Mutating a minibinder against a polyprotein target

The target is a polyprotein sequence, possibly a single domain of the full chain.

Target sequence: MAYAWRKVVHMSNPFCVGQSVKYAGGRVRFIVRAIDGHMVTMTRADGRDGGNATTTSCTNLRKA

The site is built from strands and loops. The target's strands supply the aromatic rings of Y23 and F30, along with R44 and T54. Its loops supply V28, D49, N52 and a run of very small residues, A24, G25 and G26, where there is little side chain to cover the backbone.

The binder is a helical minibinder of 93 residues.

Starting sequence: MSEEERDEELGDKAARAIFEIIKSEAPGKVEKAVRLYAKIRNMGFSQMFKVLTIEELTDALTEYAAEEVGLSEEIKKEVREVLRKILEAYAAA

Modelled complex:
């Protein structure tokens, strides 16, 4: 049942600009602002980051 | 100390603390704890601090650890408290 090739496809960046995401385990929602390879730049959906963007690997993120 | 070096040091400290709790209190889950260690040490904590409060980051890491390893609520509470102390000490430095 486990499909190793599925995990390889998942390692590509599955997100797009405008998408709502969160850190794995987290509850804070972010909006994707830019994609660069497997890296995602995002800002908080609630604006509490004051417009500060953060950049992280897509592997740290989940759909929110 | 560079931001990258601080991130690596903090990541190692947090991941090791979680691993030691699991090794001591849930040794049957050590293999999952090893995988969690690798994931946590590679997170960009200084970048996360820019957009998350200590509480939000503590909760995210705790829930992530619980999901990846399958922690009981009792162990999860212990992990949360250890992570909070580590992150507070880092933020105060």
């Amino acid at each position: 049942m486990a499909y190793a090739w599925r995990k390889v496809v998942h390692m590509s960046n599955p997100f797009c600009v405008g998408q709502s995401v969160k850190y794995a385990g987290g509850r804070v929602r972010f909006i994707v602002r830019a994609i660069d390879g497997h890296m995602v730049t995002m800002t908080r959906a609630d604006g509490r980051d004051g417009g500060n963007a953060t950049t992280t690997s897509c592997t740290n993120l989940r759909k929110a | 100390m560079s931001e990258e070096e601080r991130d690596e040091e903090l990541g190692d400290k947090a991941a090791r603390a979680i691993f030691e709790i699991i090794k001591s209190e849930a040794p049957g889950k050590v293999e999952k704890a090893v995988r969690l260690y690798a994931k946590i040490r590679n997170m960009g904590f200084s970048q996360m601090f820019k957009v998350l409060t200590i509480e939000e980051l503590t909760d995210a890491l705790t829930e992530y650890a619980a999901e990846e390893v399958g922690l009981s609520e009792e162990i999860k509470k212990e992990v949360r408290e250890v992570l909070r102390k580590i992150l507070e000490a880092y933020a105060a430095a």

It meets the target through helix 3 (Q47, M48 and V51), the loop residue L52, and helix 4 (E56, E63 and Y64). All structures and outcomes here are a structural model's predictions, plausible but untested by experiment. Each variant is made from the working design, the best one so far, which at first is the starting sequence. Mutations are always in the binder, and target residues are labelled as such.

1. V51→I. In helix 3, V51 rests against target F30, D49 and T54, and its backbone forms a hydrogen bond with target R44. The predicted effect is strongly negative. The model cannot place the variant reliably, so there are no new contacts to read. Isoleucine keeps the branching and hydrophobicity of valine and adds just one carbon, which suggests that this spot has very little spare room.

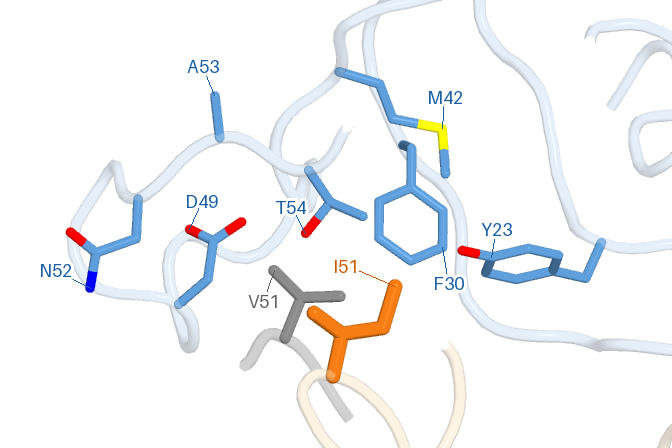
V51→I is shown with the old side chain in gray, the new one in orange and target residues, including F30, D49 and T54, in blue. Throughout, dashed lines are the polar contacts of just the one model drawn; a bond that most other predictions lack is treated as absent in the text.

2. V51→I + L52→F. V51 lies against target F30, and its loop neighbour L52 fits among target Y23, V28 and F30. By the model, this variant is far less likely to bind than the working design. No dependable binding position emerges. Phenylalanine may be too bulky for the hydrophobic patch, but V51→I is damaging enough alone that the second mutation cannot be judged.

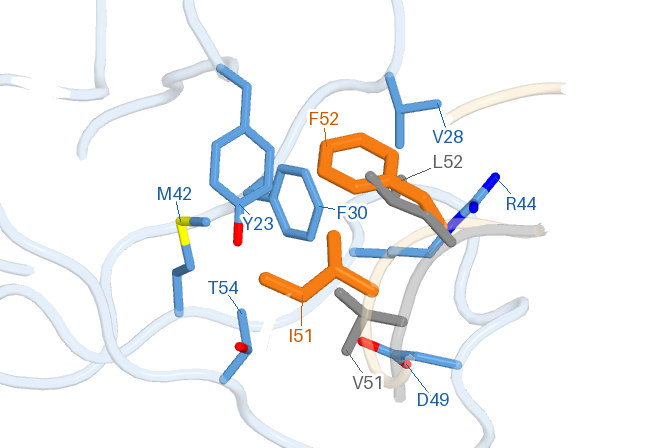
V51→I + L52→F is overlaid on the working design's pose, near target Y23, V28, F30 and T54.

3. V51→F + E68→Y. V51 sits by target F30, D49 and T54, whereas E68, in helix 4, has no lasting contact with the target. The modelled interface deteriorates sharply, and the binder's placement becomes uncertain. A ring at position 51 would plausibly cause more crowding than isoleucine does, although a contribution from E68→Y is not excluded.

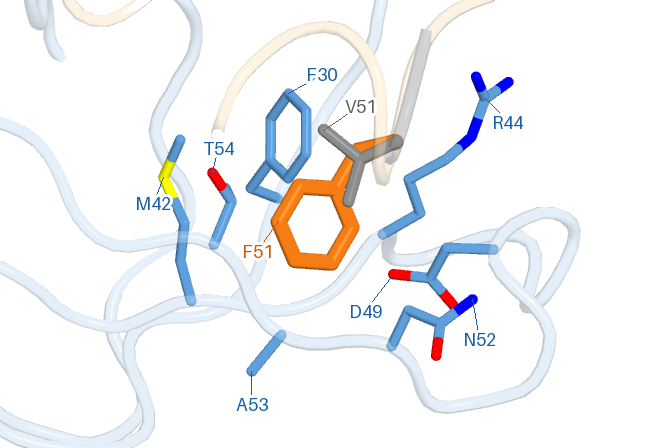
V51→F is superimposed on the working design's pose among target F30, R44, D49 and T54.

4. M48→K + V51→L. Both positions are in helix 3, where M48 leans on target Y23 and V51 on target F30 and T54. The pair is expected to reduce affinity greatly. The model finds no convincing complex. Lysine brings a charge to a largely nonpolar contact, and leucine is longer than valve-like short side chains and branches further out, so either could spoil the fit.

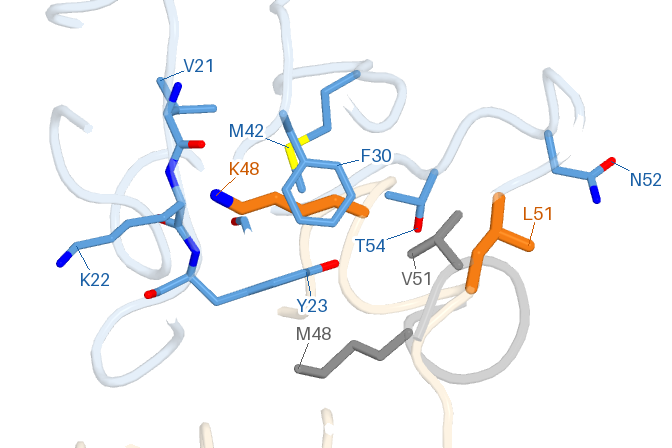
M48→K + V51→L is laid over the working design's pose, with target Y23, V28, F30 and T54.

5. E67→M. E67, in helix 4, only grazes target G25. The variant is much less likely to bind, by the model, and has no well-defined position on the target. So faint a contact does not explain so large a loss. The glutamate may matter through its charge or its effect on the binder's own helix.

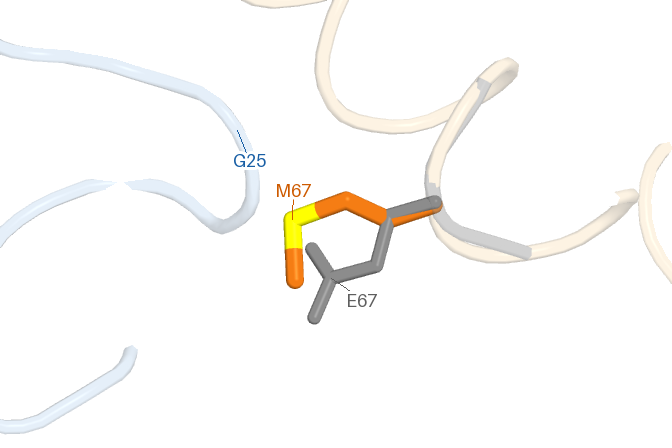
E67→M is overlaid on the working design's pose beside target G25.

6. Q47→Y + D59→N. The backbone of Q47, in helix 3, hydrogen-bonds to target T54, while D59, in helix 4, brushes target G25. The predicted effect is heavily negative, with no trustworthy docking. A backbone bond needs no particular side chain, but a rigid tyrosine ring could obstruct the approach to the target strand. Losing the charge at position 59 is another possible cause.

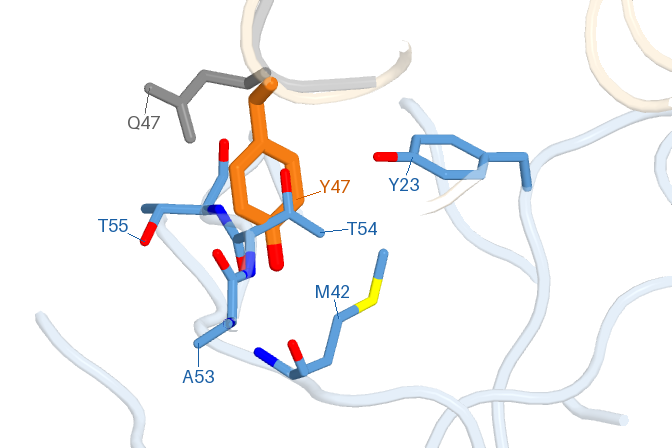
Q47→Y is superimposed on the working design's pose near target A53, T54 and T55.

7. K50→N + Y64→V. K50, in helix 3, makes marginal contact with target N52, and Y64, in helix 4, covers target A24. Together the mutations are expected to reduce affinity substantially. The bound arrangement is left unresolved. Valine probably cannot reach the small alanine as the tyrosine ring does, and both new residues are relatively poor helix formers. Their separate effects are unknown.

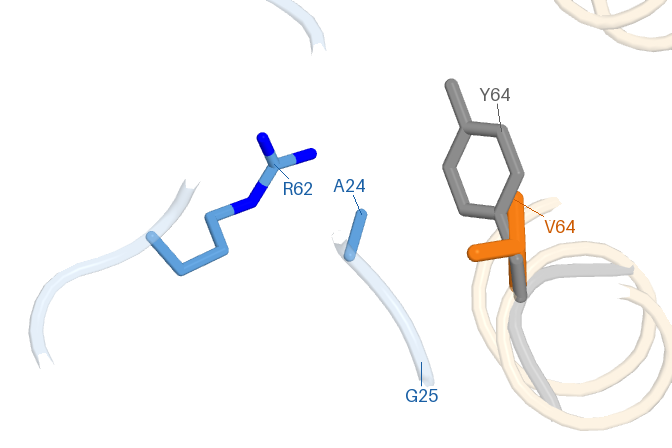
Y64→V is laid over the working design's pose, with target A24, G25 and R62.

8. A60→H + Y64→V. In helix 4, A60 just reaches target A24, G25 and G26, and Y64 lies against target A24. The modelled interface deteriorates severely, leaving no contacts that can be trusted. Y64→V is shared with the previous variant, which makes the lost ring a reasonable suspect. Whether histidine alone would suit position 60 remains open.

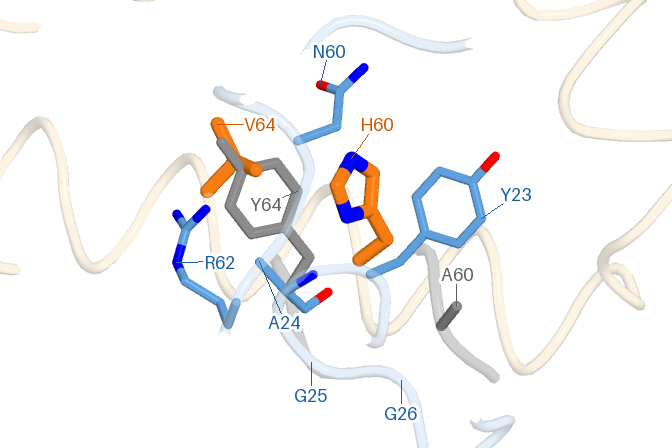
A60→H + Y64→V is shown with target Y23, A24, G25 and G26.

9. D59→T + Y64→Q. D59 skims target G25, and Y64 rests on the adjacent target A24. Binding is far less likely, by the model, which fails to settle on an orientation. Glutamine is longer than valine and better suited to a helix, but it too lacks a broad, flat face. This fits a need for the ring at position 64, though D59→T may share the blame.

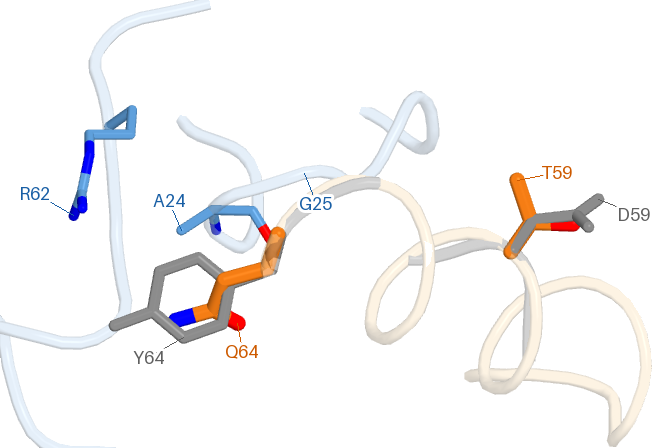
D59→T + Y64→Q is overlaid on the working design's pose near target A24, G25 and R62.

10. M48→F + V51→L. M48 contacts target Y23, and V51 contacts target F30, D49 and T54. The predicted effect is large and negative, and the complex is poorly defined. Both replacements are hydrophobic, so hydrophobicity alone appears insufficient here. Extra bulk at position 51 again offers an explanation, and it could mask whatever phenylalanine does beside target Y23.

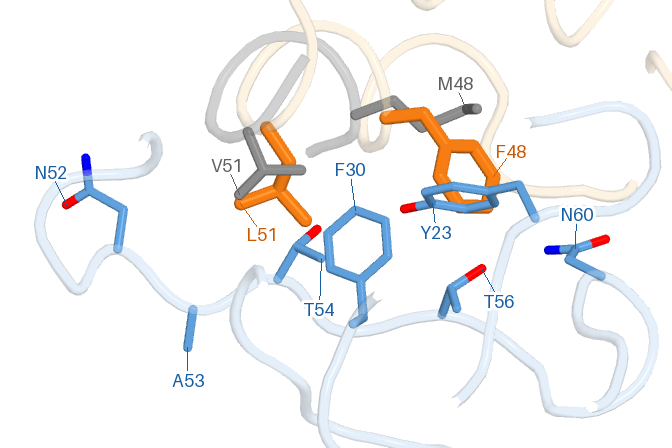
M48→F + V51→L is superimposed on the working design's pose among target Y23, F30, T54 and T56.

11. V51→A + E56→R. V51 nestles against target F30 and T54, while E56, in helix 4, touches target V28 and forms a salt bridge with target R44. This combination is expected to reduce affinity markedly. The model gives no credible placement. Arginine would face a like charge where there was an attractive pair, and alanine would leave the valine's space partly empty. Either could account for the loss.

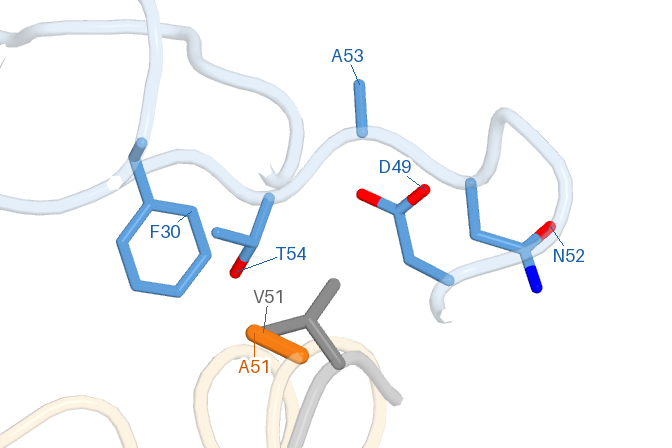
V51→A is laid over the working design's pose, with target F30, D49 and T54.

12. E63→Y + E67→D. Both glutamates face target G25 from helix 4, E63 closely and E67 only lightly. The modelled interface deteriorates badly, and the binder has no reliable seat. Tyrosine may be too large against the glycine loop, while aspartate keeps the charge but shortens the reach and favors a helix less. The starting sequence is still the working design.

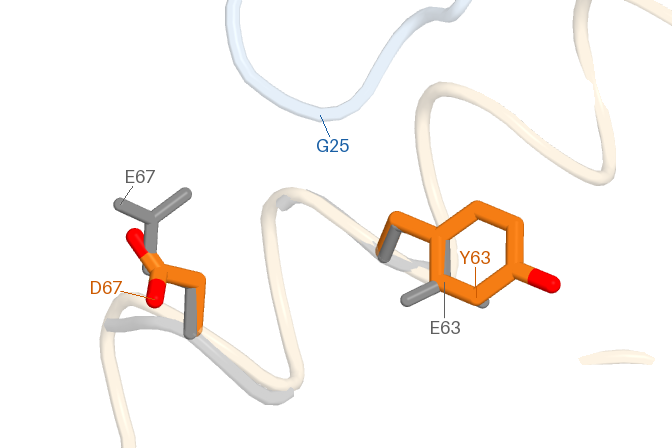
E63→Y + E67→D is overlaid on the working design's pose beside target G25.

13. A60→M. The methyl group of A60 makes only glancing contact with target A24, G25 and G26. By the model, the variant is far more likely to bind, and it becomes the working design. M60 now lies against target Y23, G25 and G26. A long, flexible side chain probably fills a gap that alanine leaves, following the loop backbone and reaching the aromatic ring. As the only mutation, it takes the credit.

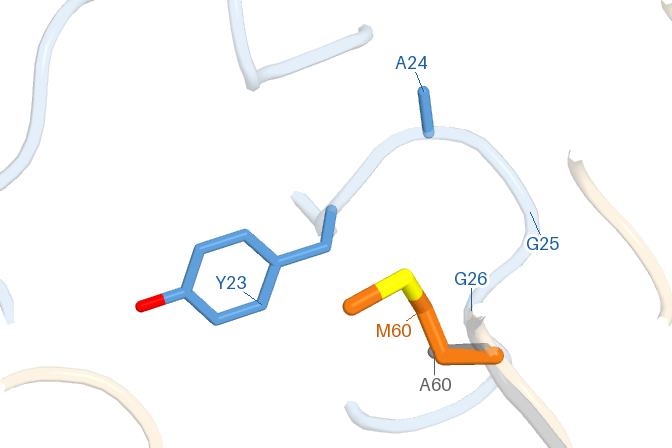
A60→M is shown with target Y23, A24, G25 and G26.

14. M60→Q + Y90→R. M60 contacts target Y23, G25 and G26, while Y90, in helix 5, makes no persistent target contact. The predicted effect is positive, and both mutations are carried forward. Q60 keeps the same partners as methionine, and R90 stays out of the interface. Glutamine has a similar reach, and its amide may better suit exposed loop backbone, although no hydrogen bond is seen. The gain could also come indirectly from Y90→R.

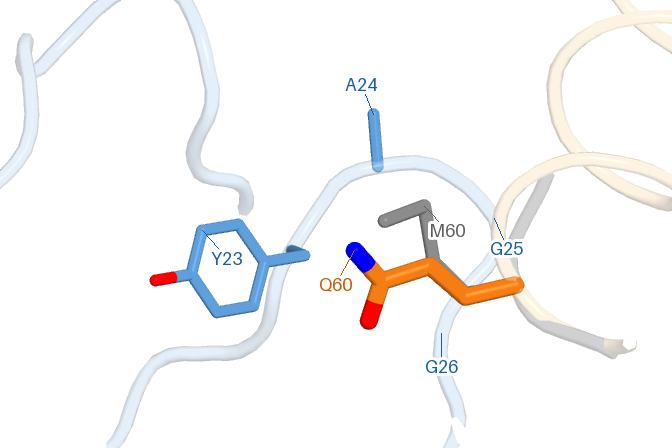
M60→Q is shown beside target Y23, A24, G25 and G26.

15. L52→D + D59→H. L52 occupies the patch formed by target Y23, V28 and F30, and D59 lightly touches target G25. The pair is expected to reduce affinity steeply relative to the working design. No clear binding mode remains. Burying a charged aspartate among nonpolar side chains is costly and is the likeliest cause, though D59→H is not tested separately.

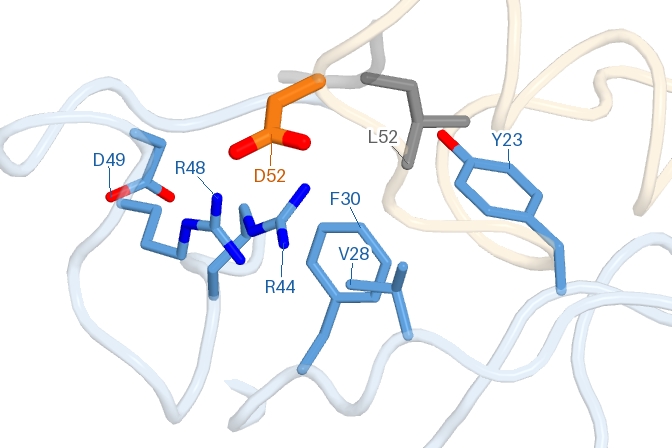
L52→D is superimposed on the working design's pose among target Y23, V28, F30 and R44.

16. K50→E + V51→I. In the working design, K50 hydrogen-bonds to the backbone of target A53. V51 still meets target F30, D49 and T54 and keeps its backbone bond to target R44. The variant is much less likely to bind, by the model, and its docking is uncertain. Isoleucine seems no better tolerated than in the starting design. Glutamate also cannot donate lysine's hydrogen bond and may be repelled by target D49.

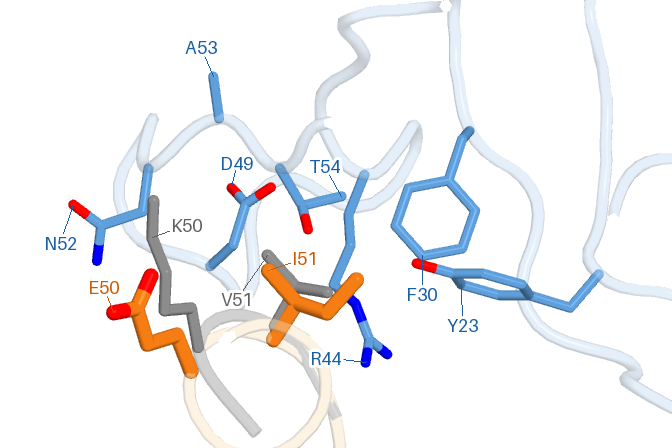
K50→E + V51→I is laid over the working design's pose, with target F30, D49, A53 and T54.

17. D12→E + Q47→D. D12, in helix 1, has no regular target contact. Q47 now hydrogen-bonds to target T54 through both backbone and side chain, and also to the backbone of target T55. The modelled interface improves, and both mutations are kept. D47 loses those bonds and only brushes target T54 and T55, and E12 gains no stable contact. Elsewhere, M43 in binder helix 2 comes to rest on target Y23 and N60. A shorter residue at position 47 may let the binder shift to make this contact, but neither mutation can be credited alone.

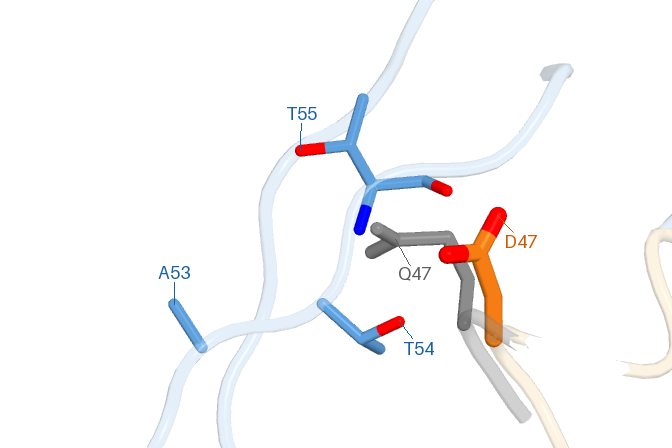
Q47→D is shown with target A53, T54 and T55.

Variant 17 is the best design overall, differing from the start by D12→E + Q47→D + A60→Q + Y90→R. By the model, it is far more likely to bind than the starting design, and its interface is predicted with confidence.

Final sequence: MSEEERDEELGEKAARAIFEIIKSEAPGKVEKAVRLYAKIRNMGFSDMFKVLTIEELTDQLTEYAAEEVGLSEEIKKEVREVLRKILEARAAA

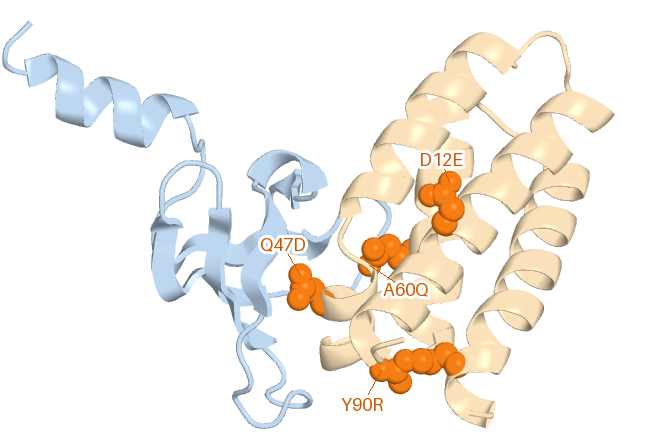
The whole final complex is shown with the target in pale blue, the binder in pale orange and the side chains that differ from the start as orange spheres.

For this target, the predictions favor a binder that surrounds target Y23, here with M43, M48, L52 and Q60. The clearest gain comes from a long, flexible side chain at binder position 60, methionine or glutamine, that spans target Y23 and the glycine loop. Against target F30, the preferred pairing is a compact valine at position 51 and a hydrophobic leucine at 52. An acidic E56 pairs with target R44, while E63 and the ring of Y64 cover target G25 and A24. Position 47 can take a short aspartate, and its hydrogen bonds appear dispensable.

The predictions argue most directly against enlarging V51, even by one carbon, and against replacing E67 with methionine despite its peripheral position. With less certainty, since the evidence comes from paired mutations, they also disfavor a charge at position 48 or 52, a reversed charge at 56, a bulky ring at 47 or 63, and removal of the ring at 64.